The binder covers a largely greasy patch on its target, a TIGR04076 family protein from a Thermococci archaeon. The patch combines a helical stretch rich in proline, methionine and leucine, an exposed tryptophan, part of a strand, and nearby loops. Structures and outcomes on this page are all computed from predicted models; nothing here has been measured.

Target sequence: MKMKKVYITIVEIGGECHKHKVGDRFVMEDGTIYDPDGKGICIYALNAIMPMLPLKETDVAEKDHWIYKYKDFLCPDINGRAIFRIEPAEDDKK

Starting binder: PNPEIEQQMRQQADATVLLAKHFGARRYRGMARNVAAQVERHRRLGAVSRETARRLLRLLRAVINQ

Modelled complex:
């Protein structure tokens, strides 16, 4: 099984989010999230995207699975409405 | 109900079940409990319908209970 480096980028904030701003980026490799800028990641946002992260770094899902088609995921905090773009490094050109 | 939140909850549940299938239910039991708690929270807030919550909780409990 091939493991991929995955980027996690906040691409939209539709409300009042006090933890993040558009452009915040984190890197995941081998099941580990790195925060190169040391700004921290909101644990509630992380909780919302946690199940998608292992599927994004592996190819275990079926070829036509929605995980390969969707890259933008909502943090379900109604007041913050942050959108997290989760994509493998090899697919960031698309 | 909030369609965006319902979609997010379906995606989280689907991803958790798939991971448990491929990597083992014991490894993903904690994640499944976490997703179930969020489904129930959003049901209480009215963001997830009662029918959607029931369906997703059934899937997640299968992971939780092995």
């Amino acid at each position: 099984m091939k493991m991929k480096k995955v980027y996690i980028t906040i691409v939209e904030i539709g409300g009042e989010c006090h933890k993040h701003k558009v452009g915040d980026r984190f890197v995941m490799e081998d099941g580990t999230i790195y925060d190169p800028d040391g700004k921290g990641i909101c644990i509630y946002a992380l909780n919302a995207i946690m199940p998608m992260l292992p599927l994004k770094e592996t190819d275990v899902a079926e070829k036509d699975h929605w995980i390969y088609k969707y890259k933008d995921f909502l943090c379900p905090d109604i007041n913050g409405r942050a959108i997290f773009r989760i994509e493998p490094a090899e697919d960031d050109k698309k | 109900p909030n369609p965006e939140i319902e979609q997010q909850m379906r995606q989280q549940a689907d991803a958790t079940v798939l991971l448990a299938k491929h990597f083992g239910a014991r490894r993903y039991r904690g994640m499944a409990r976490n997703v179930a708690a969020q489904v129930e929270r959003h049901r209480r807030l009215g963001a997830v319908s009662r029918e959607t919550a029931r369906r997703l909780l059934r899937l997640l409990r299968a992971v939780i209970n092995q």

The starting binder is a 66-residue minibinder that uses two helices. On helix 1, binder Ala15, Leu18 and Leu19 sit against target Pro51, Pro54, Leu55, Ala61 and His65, while Gln11 lies on Trp66 and Phe73. Polar contacts surround them: binder Glu4 forms a salt bridge with target Arg81, Gln8 hydrogen-bonds to the backbone of Ala48 and Leu74, and Asp14 hydrogen-bonds to His65 and Trp66. Further along, His22 and Phe23 reach Val60. Helix 2 adds Met31 on target Met50 and Pro51, and Asn34 hydrogen-bonded to Asn47. Each design below is compared with the best so far, called the parent.

The first design carries L18I and L19A. In the parent, Leu18 touches target Leu55, Ala61 and His65, and Leu19 touches Pro51, Pro54 and Leu55. The double mutant should bind the target less tightly than the parent, which stays. The new contacts can't be read with confidence; a likely factor is the smaller alanine filling less space among the prolines.

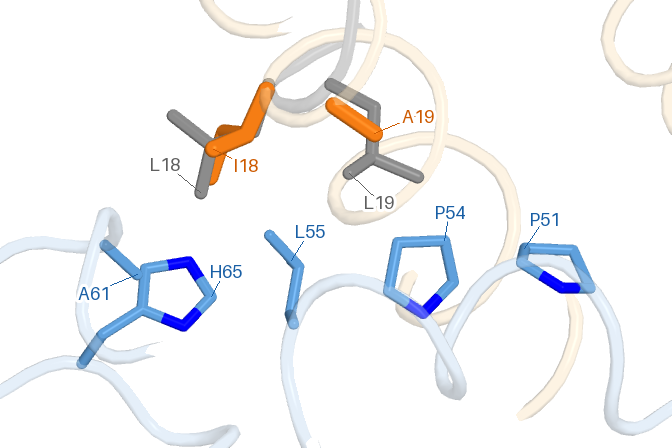
Close-up of L18I and L19A, old side chains gray, new ones orange, and target Pro51, Pro54, Leu55, Ala61 and His65 blue. The close-ups each come from a single predicted structure, whose polar contacts are dashed; only those that persist from model to model count as bonds in the text.

Next come Q11V, H22Y and H42W. Gln11 lies on target Trp66 and Phe73, His22 packs on Val60 and hydrogen-bonds to its backbone, and His42 just grazes Pro76. For this trio, the model expects binding to fall, and the parent is kept. Val11 and Trp42 actually gain neighbors, but Tyr22 loses the hydrogen bond, as does Gln8 its bond to Ala48. Lost polar contacts may outweigh the added packing.

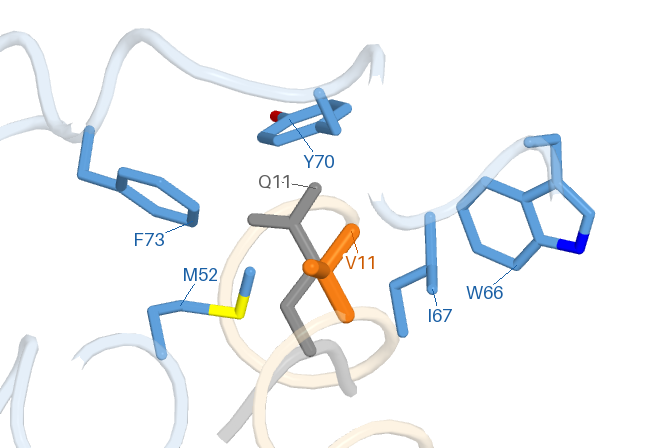
Close-up of Q11V with target Met52, Trp66, Ile67, Tyr70 and Phe73.

Another design combines A15G, L18Y and N34L. Ala15 packs on target Pro51 and Leu55, Leu18 on Leu55, Ala61 and His65, and Asn34 hydrogen-bonds to Asn47. For this variant, binding to the target probably deteriorates sharply, so the parent stays. The model settles on no clear placement for the new side chains. Leucine can't replace the hydrogen bond of Asn34, and glycine tends to loosen a helix; either could contribute.

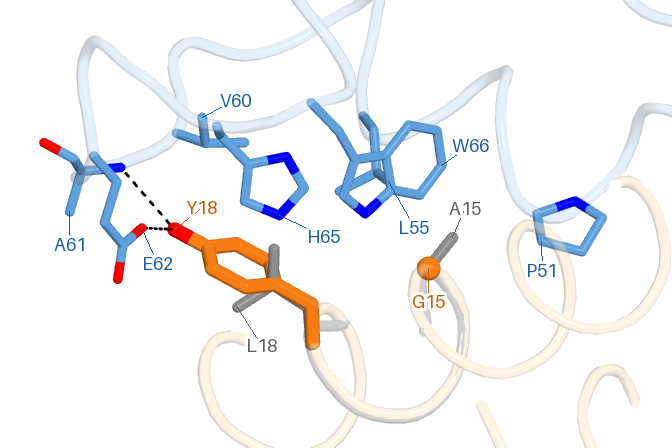
Close-up of L18Y and A15G with target Pro51, Leu55, Val60, Ala61, Glu62, His65 and Trp66.

L18Y returns, now with Q38M. Leu18 has the contacts just described, and Gln38 only brushes target Asn47. This variant should bind the target about as well as the parent, which is retained. Tyr18 still packs on Ala61 and His65 and hydrogen-bonds to the backbone of Glu62, while Met38 packs on Asn47 and Ala48. These gains probably offset the predicted loss of the His22 and Asn34 hydrogen bonds.

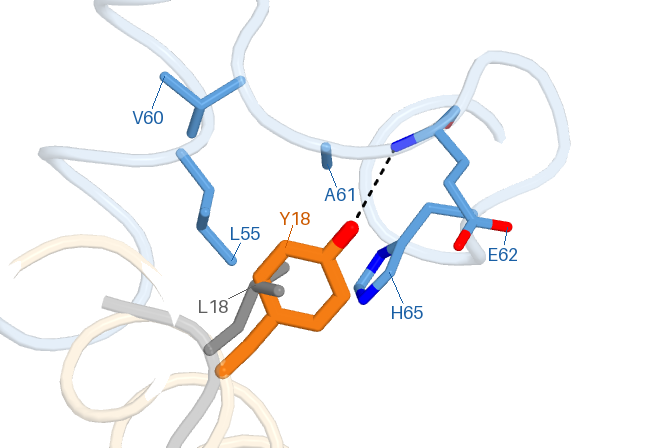
Close-up of L18Y with target Leu55, Val60, Ala61, Glu62 and His65.

The next pair is E4F and L19I. Glu4 holds the salt bridge with target Arg81, and Leu19 sits against Pro51, Pro54 and Leu55. For E4F with L19I, the model expects binding to fall; neither mutation is carried forward. The new contacts are too uncertain to describe, but phenylalanine has no charge with which to pair with Arg81.

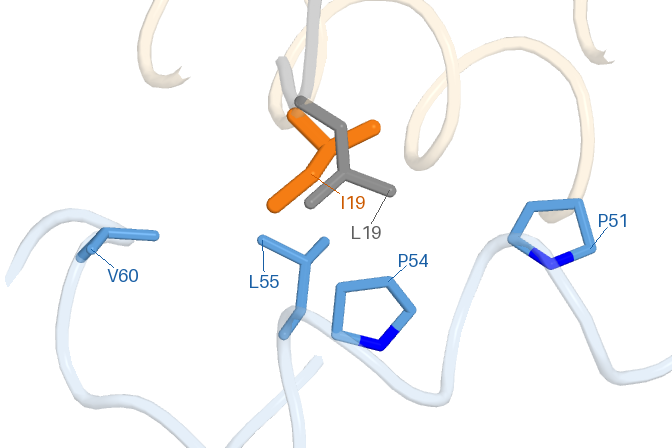
Close-up of L19I with target Pro51, Pro54, Leu55 and Val60.

N2L and Q38Y follow. Asn2, in the loop before helix 1, has no steady target contact, and Gln38 merely grazes target Asn47. For this variant, binding probably persists unchanged, and the parent stays in place. Leu2 still finds no steady partner. Tyr38 packs on Ala48 and Asp77 and hydrogen-bonds to Asp77, so the new contacts seem to add little overall.

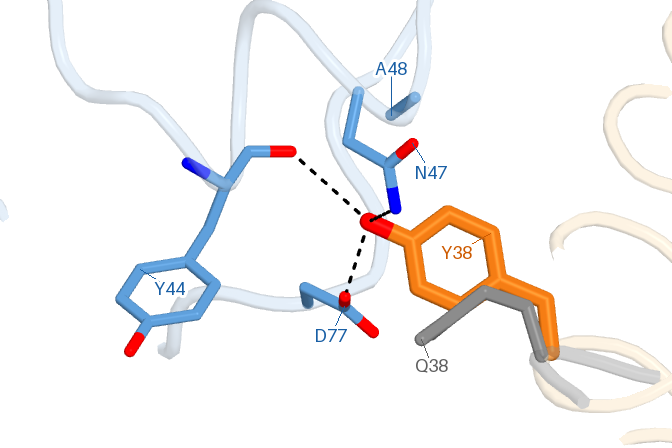
Close-up of Q38Y with target Tyr44, Asn47, Ala48 and Asp77.

Here Q12W is joined by H42R. Gln12 packs on target Ala48, Pro51 and Met52 and hydrogen-bonds to the backbone of Ala48; His42 has only a marginal contact with Pro76. The pair should bind the target less tightly than the parent, which remains the best. Where the new side chains settle is unclear. Tryptophan's bulk may be hard to fit where glutamine sat.

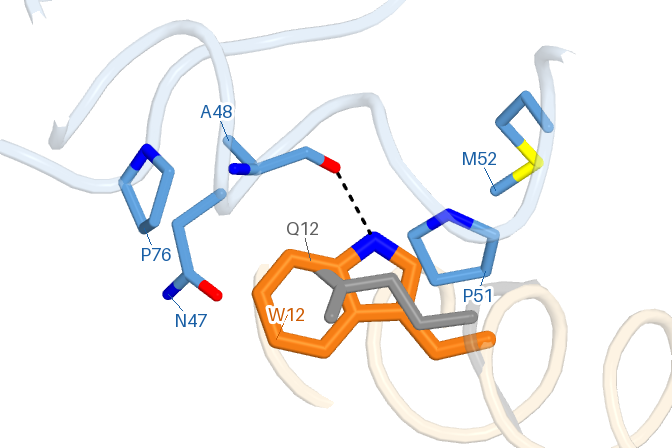
Close-up of Q12W with target Asn47, Ala48, Pro51, Met52 and Pro76.

This design has Q8E, L19R and Y28F. Gln8 hydrogen-bonds to the backbone of target Ala48 and Leu74, Leu19 packs on Pro51, Pro54 and Leu55, and Tyr28 lightly touches Pro54. For the triple mutant, the model expects binding to fall a long way, and the parent is unchanged. No reliable new contacts emerge. Arg19 would put a positive charge into a greasy pocket, a plausible part of the problem.

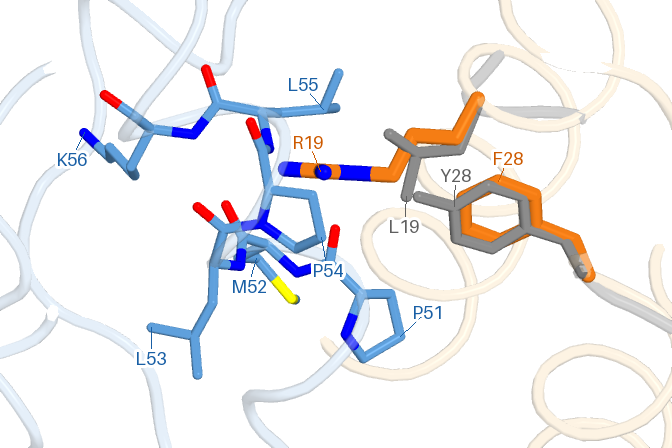
Close-up of L19R and Y28F, laid onto the earlier design's pose, with target Pro51, Met52, Leu53, Pro54, Leu55 and Lys56.

Q12E and Q38R come together next. As before, Gln12 packs on target Ala48, Pro51 and Met52 with a hydrogen bond to Ala48's backbone, and Gln38 barely meets Asn47. For this variant, binding to the target probably improves, and both mutations enter the new parent. Glu12 keeps the packing but not the hydrogen bond, and Arg38 now packs on Ala48. That extra contact may help, though the contacts don't fully explain the gain or divide it between the two.

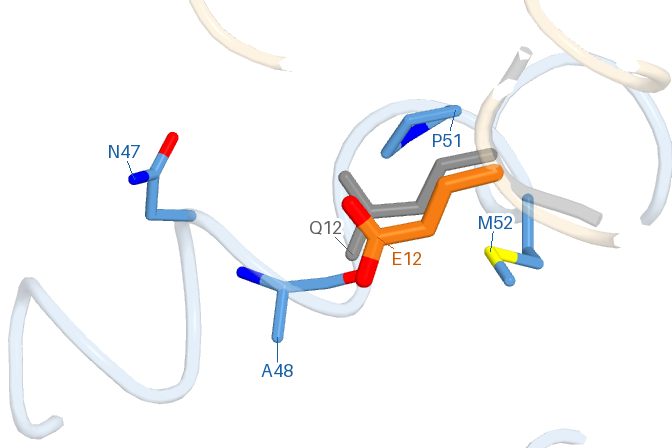
Close-up of Q12E with target Asn47, Ala48, Pro51 and Met52.

From this parent, E12I is paired with T16P. Glu12 packs on target Ala48, Pro51 and Met52, while Thr16 only skims Pro51. The variant should bind the target far less tightly than the parent, which is kept. Its interface can't be modelled with confidence. Proline within a helix usually disrupts it, so Pro16 is a strong suspect, though not an isolated one.

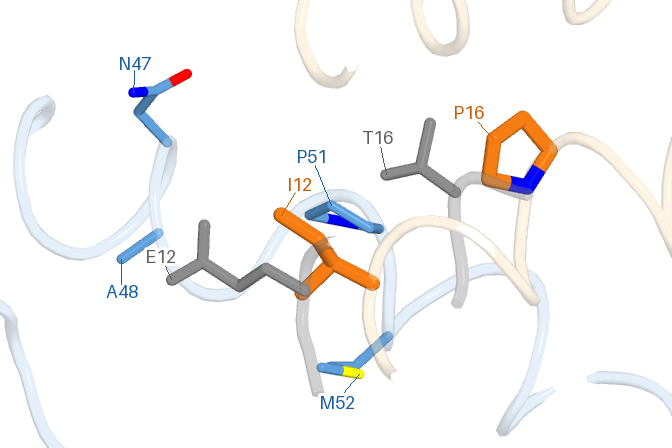
Close-up of E12I and T16P with target Asn47, Ala48, Pro51 and Met52.

A15V and M31F are the next mutations. In this parent, Ala15 packs on target Pro51 and Trp66, and Met31 on Met50 and Pro51. For A15V with M31F, the model expects binding to fall steeply; the parent stands. The new side chains have no dependable placement. Both are bulkier or stiffer than those they replace, which may spoil a close fit around Pro51.

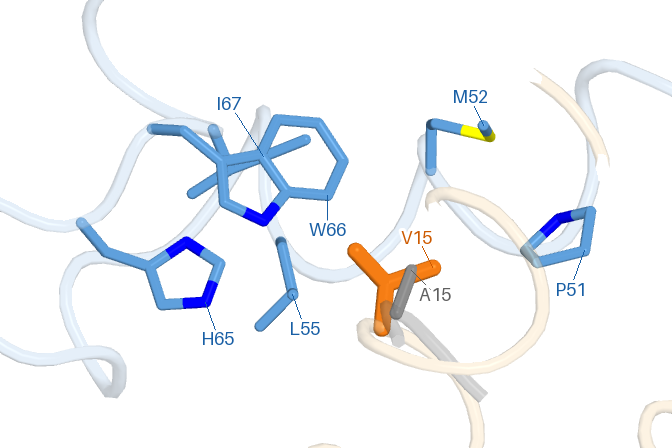
Close-up of A15V with target Pro51, Met52, Leu55, His65, Trp66 and Ile67.

Position 15 changes again in A15M, alongside N34T. Ala15 touches target Pro51 and Trp66, and Asn34 hydrogen-bonds to Asn47. For this variant, binding probably deteriorates badly, and neither mutation is kept. The predicted contacts are again unreliable. Methionine is much larger than alanine, so crowding is a reasonable guess, with the change at Asn34 a possible contributor.

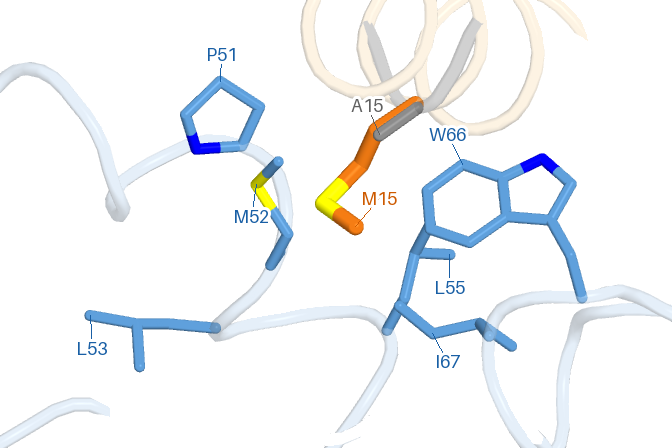
Close-up of A15M, laid onto the earlier design's pose, with target Pro51, Met52, Leu53, Leu55, Trp66 and Ile67.

E12V now appears with H42W. Glu12 packs on target Ala48, Pro51 and Met52, and His42 in this parent packs on Pro76. The double mutant should bind the target less tightly than the parent, which stays. Val12 keeps Pro51 and Met52 but loses Ala48; Trp42 still packs on Pro76. Some hydrogen bonds appear as Gln8's bond to Ala48 goes, so the contacts give no clear reason.

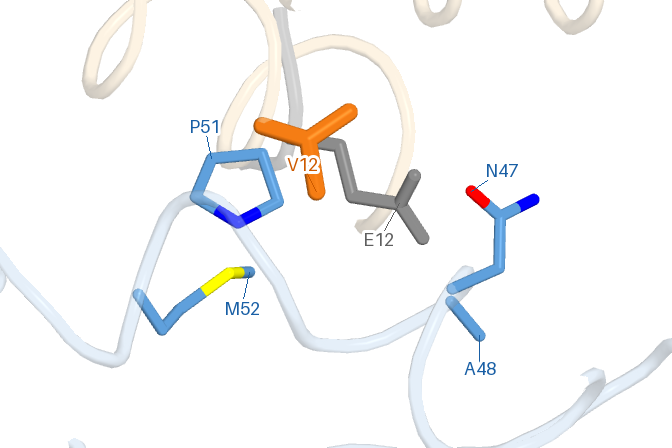
Close-up of E12V with target Asn47, Ala48, Pro51 and Met52.

Next, E4W is combined with V35M. Glu4 makes the salt bridge with target Arg81, and Val35 scarcely reaches Pro51. For this pair, the model expects binding to fall, leaving the parent in place. Trp4 packs on Leu74 instead, and Met35 is as marginal as valine was. Losing the charge pair with Arg81 is the likeliest cost, although Arg38 and His42 also lose their packing.

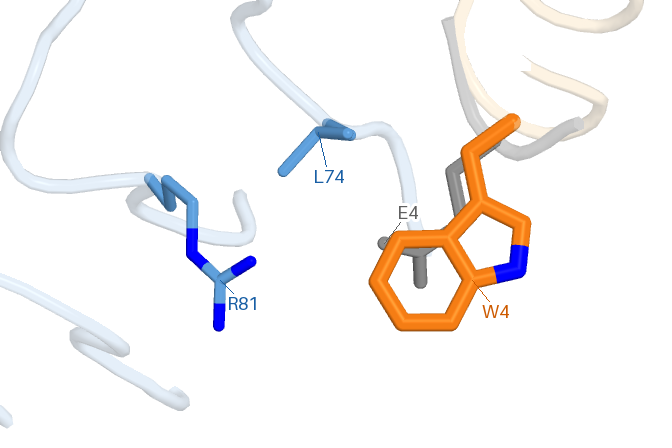
Close-up of E4W with target Leu74 and Arg81.

Three mutations follow: E12R, A15I and R38K. Glu12 packs on target Ala48, Pro51 and Met52, Ala15 on Pro51 and Trp66, and Arg38 on Ala48. For the triple mutant, binding probably deteriorates severely, and the parent is retained. The new arrangement is too uncertain to interpret. Isoleucine's extra bulk at position 15 may be one cause, but nothing separates it from the other two.

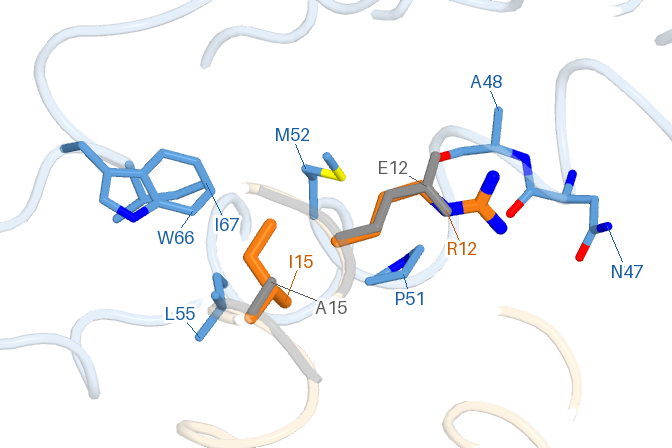
Close-up of E12R and A15I, laid onto the earlier design's pose, with target Asn47, Ala48, Pro51, Met52, Leu55, Trp66 and Ile67.

Another triple mutant has Q8L, Q11N and E12K. Gln8 packs on target Leu74 and hydrogen-bonds to the backbone of Leu74 and Ala48, Gln11 packs on Trp66 and Phe73, and Glu12 on Ala48, Pro51 and Met52. This variant should bind the target much less tightly than the parent, which remains. No trustworthy contacts replace the old ones. Leucine's side chain can't make the hydrogen bonds of Gln8, one probable loss among several.

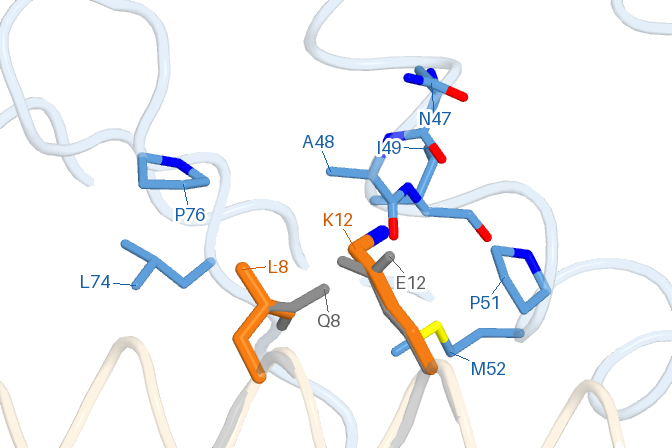
Close-up of E12K and Q8L, laid onto the earlier design's pose, with target Asn47, Ala48, Ile49, Pro51, Met52, Leu74 and Pro76.

T16S and R38V come next. Thr16 just touches target Pro51, and Arg38 packs on Ala48. For this pair, the model expects binding to fall by a large margin, and the parent holds its place. Ser16 touches Pro51 as lightly as threonine did, but Val38 has no steady target contact, and Gln8, Gln11 and Glu12 each lose a contact too. The shorter valine probably can't reach as arginine does.

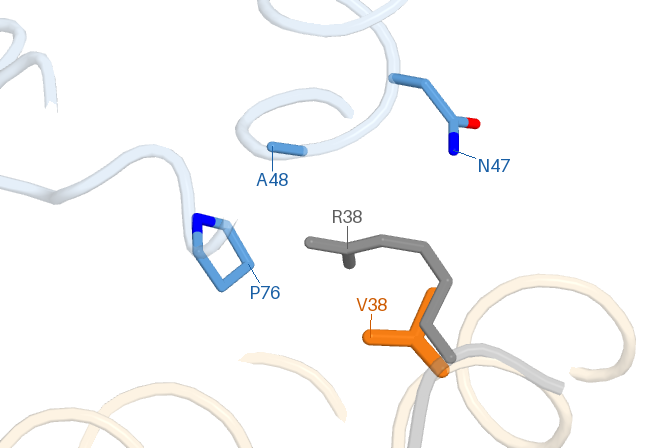
Close-up of R38V with target Asn47, Ala48 and Pro76.

Q7R and Q11F make up the next design. Gln7 grazes target Tyr70, and Gln11 packs on Trp66 and Phe73. For this variant, binding to the target probably improves, and both mutations are carried forward. Arg7 still only grazes Tyr70. Phe11 packs on Trp66, Tyr70 and Phe73, a likely benefit of putting an aromatic ring among aromatic neighbors, even though Asp14 loses its hydrogen bond to Trp66.

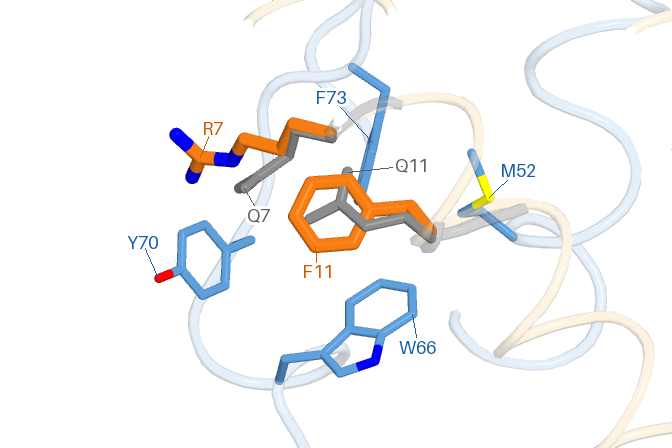
Close-up of Q11F and Q7R with target Met52, Trp66, Tyr70 and Phe73.

On that parent come I5V, H22I and R41F. Ile5 packs on target Pro76, His22 packs on Val60 and hydrogen-bonds to its backbone, and Arg41 makes slight contact with Ile78. The triple mutant should bind the target more tightly than the parent, and all three mutations are adopted. Val5 still packs on Pro76, Ile22 keeps Val60 without the hydrogen bond, and Phe41 packs on Ile78. More greasy contact probably helps, but the three shares can't be separated.

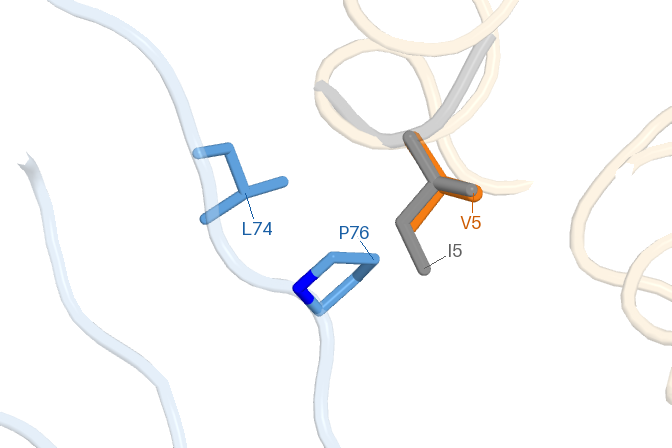
Close-up of I5V with target Leu74 and Pro76.

This last design is the overall best, with a large predicted gain over the starting binder. It carries I5V, Q7R, Q11F, Q12E, H22I, Q38R and R41F.

Final binder: PNPEVERQMRFEADATVLLAKIFGARRYRGMARNVAARVEFHRRLGAVSRETARRLLRLLRAVINQ

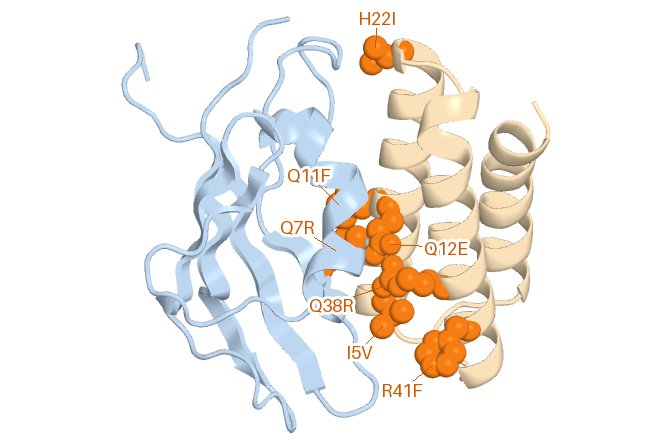
The whole final complex, target pale blue and binder pale orange, with the side chains that differ from the start shown as orange spheres.

What this target wants, as far as the predictions go, is a greasy helix 1 with polar contacts in a few set places. Binder positions 15, 18 and 19 form the center, over target Pro51, Pro54, Leu55, Ala61, His65 and Trp66. The predictions favor small alanine at 15: glycine, valine, methionine and isoleucine all come out far worse, though always with other mutations. They favor leucine at 19 over alanine, isoleucine or arginine, with the same caution. Position 18 is more forgiving, since tyrosine holds level in one pairing.

Phenylalanine suits position 11, beside Trp66 and Phe73, while valine and asparagine there appear only in weaker designs. Small greasy side chains fit at 5 and 22, against Pro76 and Val60, and an aromatic one at 41, against Ile78.

Among the polar positions, glutamate at 4 is worth keeping for Arg81, and glutamine at 8 for the backbone of Ala48 and Leu74. Glutamate at 12 is favored over every alternative tried, for reasons the contacts leave open. Arginine at 38 does well beside Ala48, whereas valine loses the contact. Asparagine at 34 is a sensible default, yet one design loses its hydrogen bond without a predicted penalty.

The predictions advise against bulk at 15, charge at 19, proline at 16 and giving up the Arg81 salt bridge. Most of these mutations were modelled in company, so each is best read as a lead to test alone.